# Side-chain substitutions in a minibinder against an HTH LuxR-type domain

The site on this bacterial HTH LuxR-type domain-containing protein posed a mixed chemical problem: a binder had to cover nonpolar side chains while accommodating exposed loop backbone and nearby charges. All structures and binding outcomes below were computationally predicted, not measured.

Target sequence: MQDTCTTVAVPEAEQSRLCPLQAVLSTPRSVESYDQFSRVALSLFRFIGAAYATGASDCWEAAYRFADETPDIADGALLVARAAALVRILRRGRSCELCFMPPSCRRLSKDETELMRLLTVARSRQPGELESVVCQFVGSGKQDATTRAVNALALC

Starting 91-residue minibinder: MSVQVHKWKRIKGFFILIIVRSDEGKELTKEEAEKILDEVVEELKKMSEEELRKLSKKSIDEDGVPTKKSKAVVEIEVWNPKTGLPDDKER

The predicted pose of the binder on its target:
């Protein structure tokens, strides 16, 4: 009675009426689905996001320690700085604060999924697409700064 | 209709993400969600360090088990930087 038909019809119908950002935890994505660079960037976004949200220096120290301990990072301090620059700009350029999951979480929030899409597009080097995605993230006054920050991160 | 609010808090050395979102098919206003969020924060502040440690272990093992509260779903993710370092994330 209630299991198969309800599951198939109701979630998809309800999802089609939702703004993408409102379905954050009902549309799980796996961290493992991303390449190594993206997973490293996501971890840094999470440490940095927690640092900004809590004001705790422990979170900054964890970000730098993670970068230092990751074996394929040529310049961990630069990577942290560029990830932080992007997070800082996004915090100021959005009306709603981004929801970052804890660093150990295997699921992505919807905000994190969109941020990973932004990074993926920047790494693909398709410029028209990047500007379109940036517009979805930030207001008009922050688009250039956001584009520069994500491109800088993508070049690492 | 699809409202979500969240907040990070540092409580007794634990970093806690609280997410409050609309339960499926329910109408939740932003004001109601913020009130629920504030209530959950106050409940967490009353917990002992041992109770928070149990939540931290549960969050790692169960990926932040959701709880229904009125018209909302409440998810709590607890992170301890000393035990949940990123080198454990690949496992």
């Amino acid at each position: 009675m209630q299991d198969t038909c309800t599951t198939v019809a109701v979630p998809e119908a309800e999802q089609s009426r939702l703004c993408p950002l409102q379905a954050v935890l009902s549309t799980p994505r796996s961290v493992e689905s991303y390449d190594q660079f993206s997973r490293v960037a996501l971890s840094l976004f999470r440490f940095i996001g927690a640092a900004y949200a809590t004001g705790a220096s422990d979170c900054w120290e964890a970000a730098y320690r993670f970068a230092d301990e990751t074996p394929d990072i040529a310049d961990g301090a630069l990577l942290v700085a560029r990830a932080a620059a992007l997070v800082r700009i996004l915090r100021r350029g959005r009306s709603c604060e981004l929801c970052f999951m804890p660093p150990s979480c295997r699921r992505l929030s919807k905000d994190e999924t969109e941020l990973m899409r932004l990074l993926t597009v920047a790494r693909s080097r398709q410029p028209g697409e990047l500007e379109s995605v940036v517009c979805q993230f930030v207001g008009s006054g922050k688009q250039d700064a956001t584009t520069r920050a994500v491109n800088a991160l993508a070049l690492c | 209709m699809s409202v979500q609010v969240h907040k990070w808090k540092r409580i007794k050395g634990f970093f806690i993400l609280i997410i409050v979102r609309s339960d499926e098919g329910k109408e939740l206003t932003k004001e109601e969600a913020e009130k629920i969020l504030d209530e959950v924060v106050e409940e967490l502040k009353k917990m002992s360090e041992e109770e928070l440690r149990k939540l931290s272990k549960k969050s790692i093992d169960e990926d932040g088990v959701p709880t229904k509260k009125s018209k909302a779903v409440v998810e709590i993710e607890v992170w301890n930087p000393k035990t949940g370092l990123p080198d454990d994330k690949e496992r």

Each trial modified the best design so far, termed the parent, and was compared with it. Substituted residues always belong to the binder.

## Trial 1: H6R and K89L

His6, in the first strand, packed against target Glu97 and Cys99 and hydrogen-bonded to the Leu98 backbone; loop residue Lys89 had no steady contact. Given H6R and K89L, the model expected diminished binding. No reliable pose emerged. Arginine may have fitted poorly against the target loop, although K89L could also have contributed.

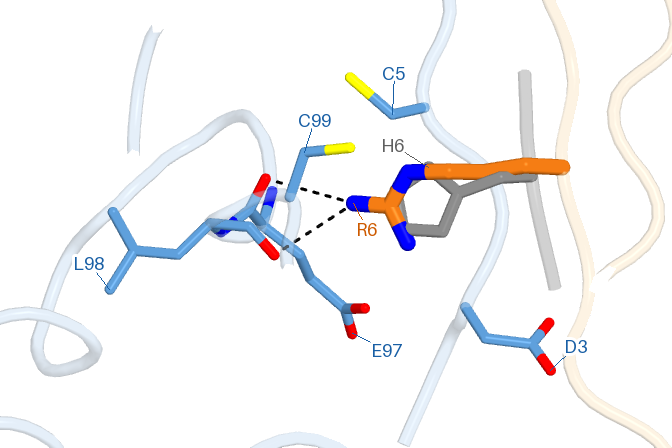
H6R near target Glu97, Leu98 and Cys99, with the old side chain gray, the new one orange and target residues blue. Here and below, any dashes link polar atoms that lie close in one sampled model; the text counts only contacts that most of the models share.

## Trial 2: P66L

Pro66, in the third strand, made no consistent target contact. Predicted binding strength for P66L was higher, and this variant became the parent. The pose shifted, but leucine also lacked steady contacts, leaving the gain unexplained. Restoring the backbone NH that proline lacks may have suited the strand.

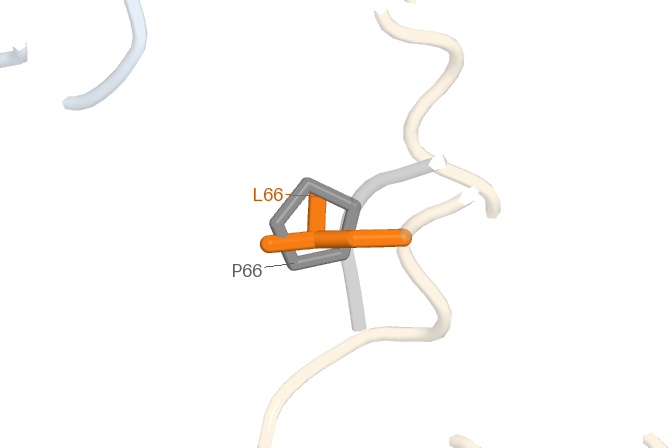
P66L, with no target residue close enough to be drawn.

## Trial 3: L85R

Loop residue Leu85 grazed target Phe47. The L85R variant's modelled engagement remained about steady, and the parent was retained. Arginine found no stable partner in the shifted pose, suggesting that the original contact contributed little.

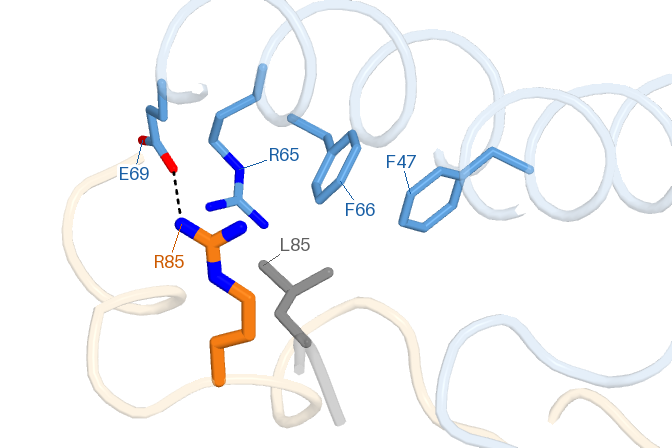
L85R near target Phe47, Arg65, Phe66 and Glu69.

## Trial 4: R10E

Arg10, in the first strand, formed a salt bridge with target Asp58. R10E was expected to bind on par with the parent and was not adopted. Glutamate only brushed target Thr54 and Ala56, but binder Lys82 took over the bridge, perhaps compensating for the charge reversal.

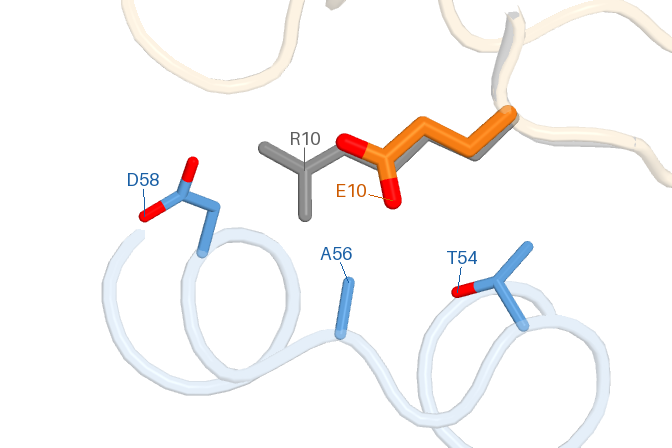
R10E near target Thr54, Ala56 and Asp58.

## Trial 5: R21W, E24D and L37F

Arg21 in the second strand and Glu24 in a loop lacked steady contacts, while helical Leu37 grazed target Thr4. The variant combining R21W, E24D and L37F lost predicted affinity and was discarded. Trp21 packed against target Leu21 and Val24, Asp24 brushed target Pro20, and Phe37 had no stable partner. The pose shifted and binder Arg10 lost its bridge to Asp58, so the new packing may have come at a cost elsewhere.

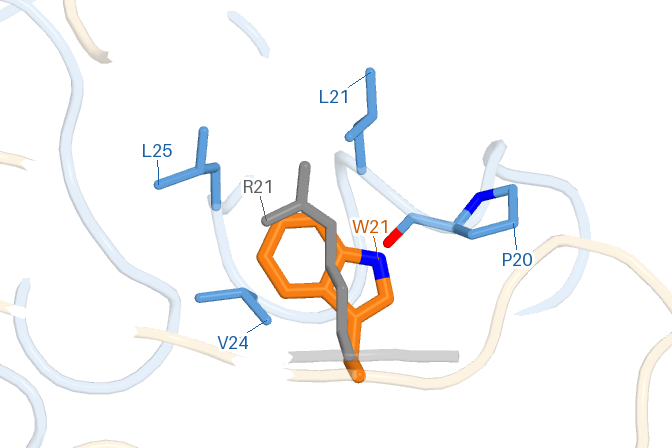
R21W near target Pro20, Leu21, Val24 and Leu25.

## Trial 6: W8A

Trp8, in the first strand, lay against target Ala53 and Pro102 and hydrogen-bonded to the Phe100 backbone. Introducing W8A was predicted to lower binding sharply, and the parent stood. No dependable pose was found. A methyl group was probably too small to fill this space between the target's helix and loop.

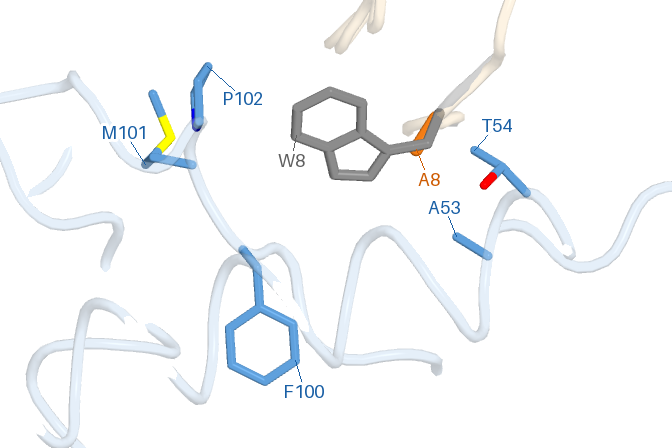
W8A, laid onto the parent's pose, near target Ala53, Thr54, Phe100, Met101 and Pro102.

## Trial 7: S2E and L17K

Loop residue Ser2 had no regular partner; Leu17, in the second strand, rested on target Met101. Given S2E and L17K, expected binding was essentially unaltered, and neither was kept. Glu2 remained unengaged, while Lys17 packed against target Pro102 and hydrogen-bonded to the Phe100 backbone. In the shifted pose, binder Trp8 lost that bond but reached target Ala50 and Thr54, and His6 bonded to the Glu97 backbone. These exchanges may have balanced out.

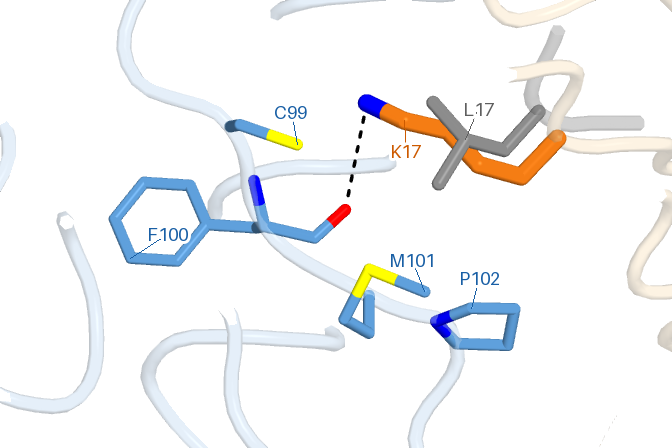
L17K near target Cys99, Phe100, Met101 and Pro102.

## Trial 8: L17I and E34K

Leu17 contacted target Met101, and helical Glu34 skimmed target Thr4. With L17I and E34K, computed binding strength seemed lower, so the parent stayed. The pose moved, Ile17 packed against Pro102 instead of Met101, and Lys34 had no steady contact. Branching near the backbone may have fitted less well than leucine or flexible lysine, though E34K was not tested separately.

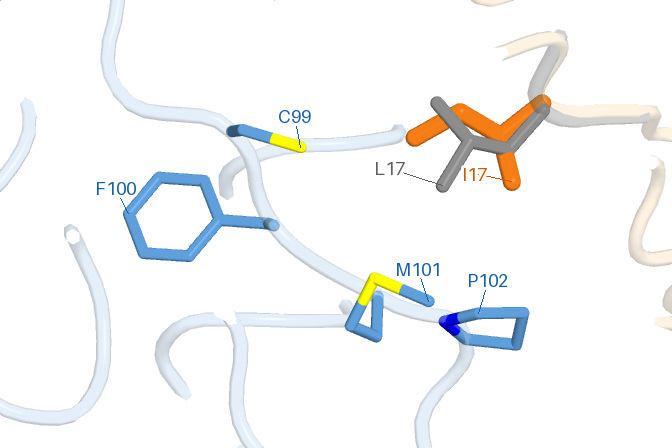
L17I near target Cys99, Phe100, Met101 and Pro102.

## Trial 9: F15N and L85F

Phe15, in the second strand, covered target Thr54, Ala56 and Cys59, while Leu85 lightly touched Phe47. With F15N and L85F, engagement was predicted to fade, and the pair was dropped. In an altered pose, Phe85 packed against target Phe47, but Asn15 only grazed Thr54 and Cys59. Losing the broad aromatic surface at position 15 was a plausible, unisolated cause.

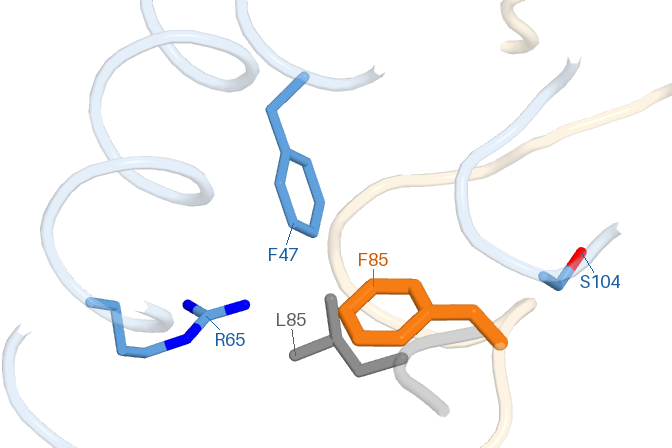
L85F near target Phe47, Arg65 and Ser104.

## Trial 10: E75M and E77D

Glu75 and Glu77, in the fourth strand, formed salt bridges with target Arg107; Glu77 also lay against Met101 and Pro102. The E75M and E77D variant was expected to bind more weakly and was rejected. Met75 packed against target Pro20 and Val24, while the shorter Asp77 retained only Pro102. As the pose shifted, binder Asp63 also lost Arg107. New nonpolar contacts apparently could not offset this broad release of the arginine.

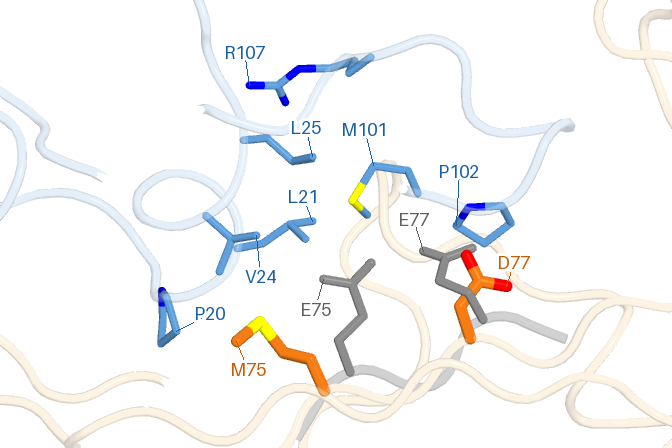
E75M and E77D near target Pro20, Val24, Met101, Pro102 and Arg107.

## Trial 11: I19V, E34D and P86E

Ile19, in the second strand, packed against target Cys99 and Met101; Glu34 grazed Thr4, and loop residue Pro86 grazed Pro103. The variant carrying I19V, E34D and P86E lost modelled affinity and was set aside. Val19 only just reached Cys99, and Asp34 and Glu86 had no steady partners. Shortening Ile19 may have loosened the packing, but all three substitutions gave up contact.

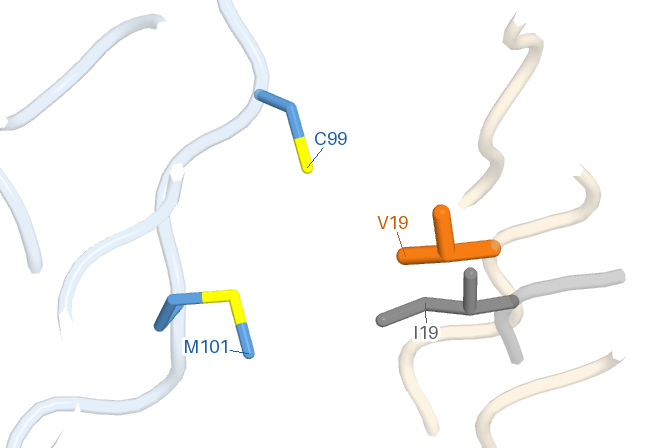
I19V near target Cys99 and Met101.

## Trial 12: R21Q, T67I and E77H

Arg21 and third-strand Thr67 lacked stable contacts, whereas Glu77 touched target Met101 and Pro102 and paired with Arg107. Introducing R21Q, T67I and E77H was predicted to raise binding, and all were carried forward. His77 kept the packing without the salt bridge, Gln21 met target Val24, and Ile67 remained unengaged. In the new pose, binder Ile19 also reached Val24, and Asp63 gained contact with target Cys105 and the Arg106 backbone. The benefit may have been collective, but the bridge from position 77 appeared dispensable.

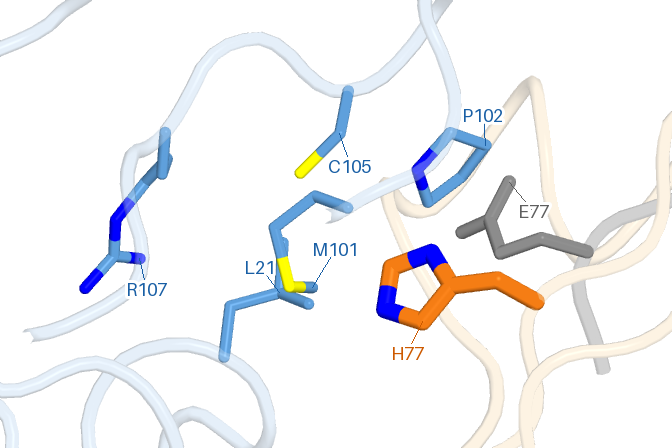
E77H near target Met101, Pro102, Cys105 and Arg107.

## Trial 13: S2N and W8Q

Ser2 had no steady contact, while Trp8 touched target Ala53 and Pro102 and bonded to the Phe100 backbone. Given S2N and W8Q, the model expected improved binding, establishing a new parent. Asn2 stayed unengaged, and Gln8 packed against target Ala50 and Ala53. Binder His6 gained a bond to the Glu97 backbone and Leu17 reached Cys99, although Ile19, Asp63 and Trp79 lost some packing. Glutamine may have supplied the reach that alanine lacked while letting the binder resettle; its effect was not separated from S2N.

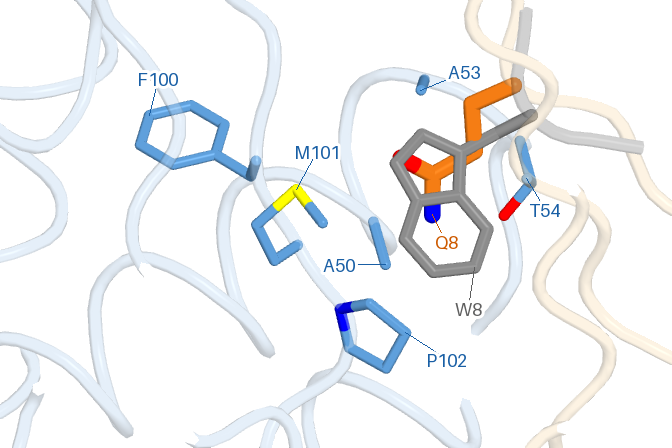
W8Q near target Ala50, Ala53, Thr54, Phe100, Met101 and Pro102.

## Trial 14: Q4E and K82E

Gln4, in the first strand, brushed target Val24, and loop residue Lys82 had no consistent partner. Predicted binding strength with Q4E and K82E was higher, and both were retained. Glu4 grazed target Lys110, while Glu82 made no steady contact. The pose shifted, with binder Asp63 regaining packing against Arg106 but losing its bridge to Arg107. Added negative charge may have complemented these basic residues, though the contacts offered no clear explanation.

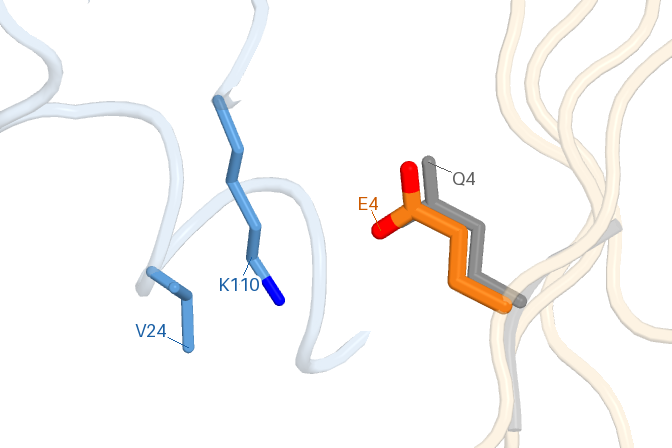
Q4E near target Val24 and Lys110.

## Trial 15: L85S

In this parent, Leu85 packed against target Phe47. The L85S variant's engagement was predicted to remain about steady, so leucine stayed. Serine skimmed target Phe47, Pro103 and Ser104, while binder Pro86 settled against Phe47 in a shifted pose, possibly replacing the lost packing.

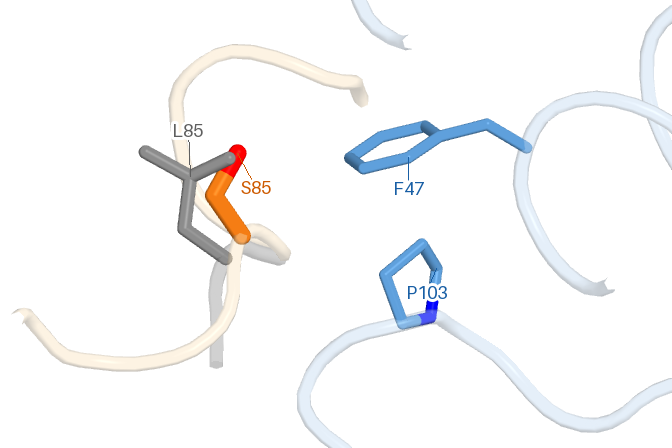
L85S near target Phe47 and Pro103.

## The resulting design

The best design came from trial 14 and carried S2N, Q4E, W8Q, R21Q, P66L, T67I, E77H and K82E. It was predicted to bind far better than the starting design, through a confidently modelled interface.

Final sequence: MNVEVHKQKRIKGFFILIIVQSDEGKELTKEEAEKILDEVVEELKKMSEEELRKLSKKSIDEDGVLIKKSKAVVEIHVWNPETGLPDDKER

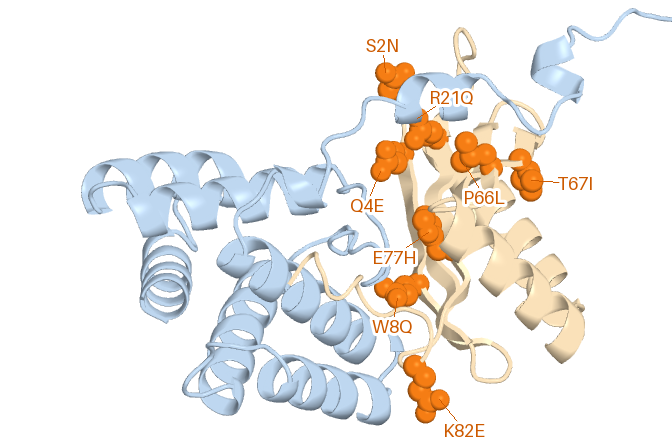
The final complex, with the target pale blue, the binder pale orange and side chains differing from the start as orange spheres.

## What the target asked of a binder

The predictions favored strands that covered the target's Glu97–Pro103 loop and adjacent helical surface. Binder His6 hydrogen-bonded to the loop backbone, Leu17 and Ile19 packed against Cys99 and Met101, and His77 lay against Met101 and Pro102. Aromatic Phe15 and Trp79 covered the patch around target Ala50 and Cys59, while Leu66 ultimately reached target Leu21 and Leu25. Position 8 appeared to need reach, but not necessarily a ring.

The favored design also paired binder Asp63 and Glu75 with target Arg106 and Arg107, respectively, and binder Arg10 with target Asp58, although that last bridge seemed replaceable. Position 85 tolerated both arginine and serine.

The predictions argued most clearly against alanine at position 8. Less certainly, because these substitutions came in groups, they disfavored arginine at 6, asparagine at 15, isoleucine at 17, valine at 19, and changes that broadly released target Arg107.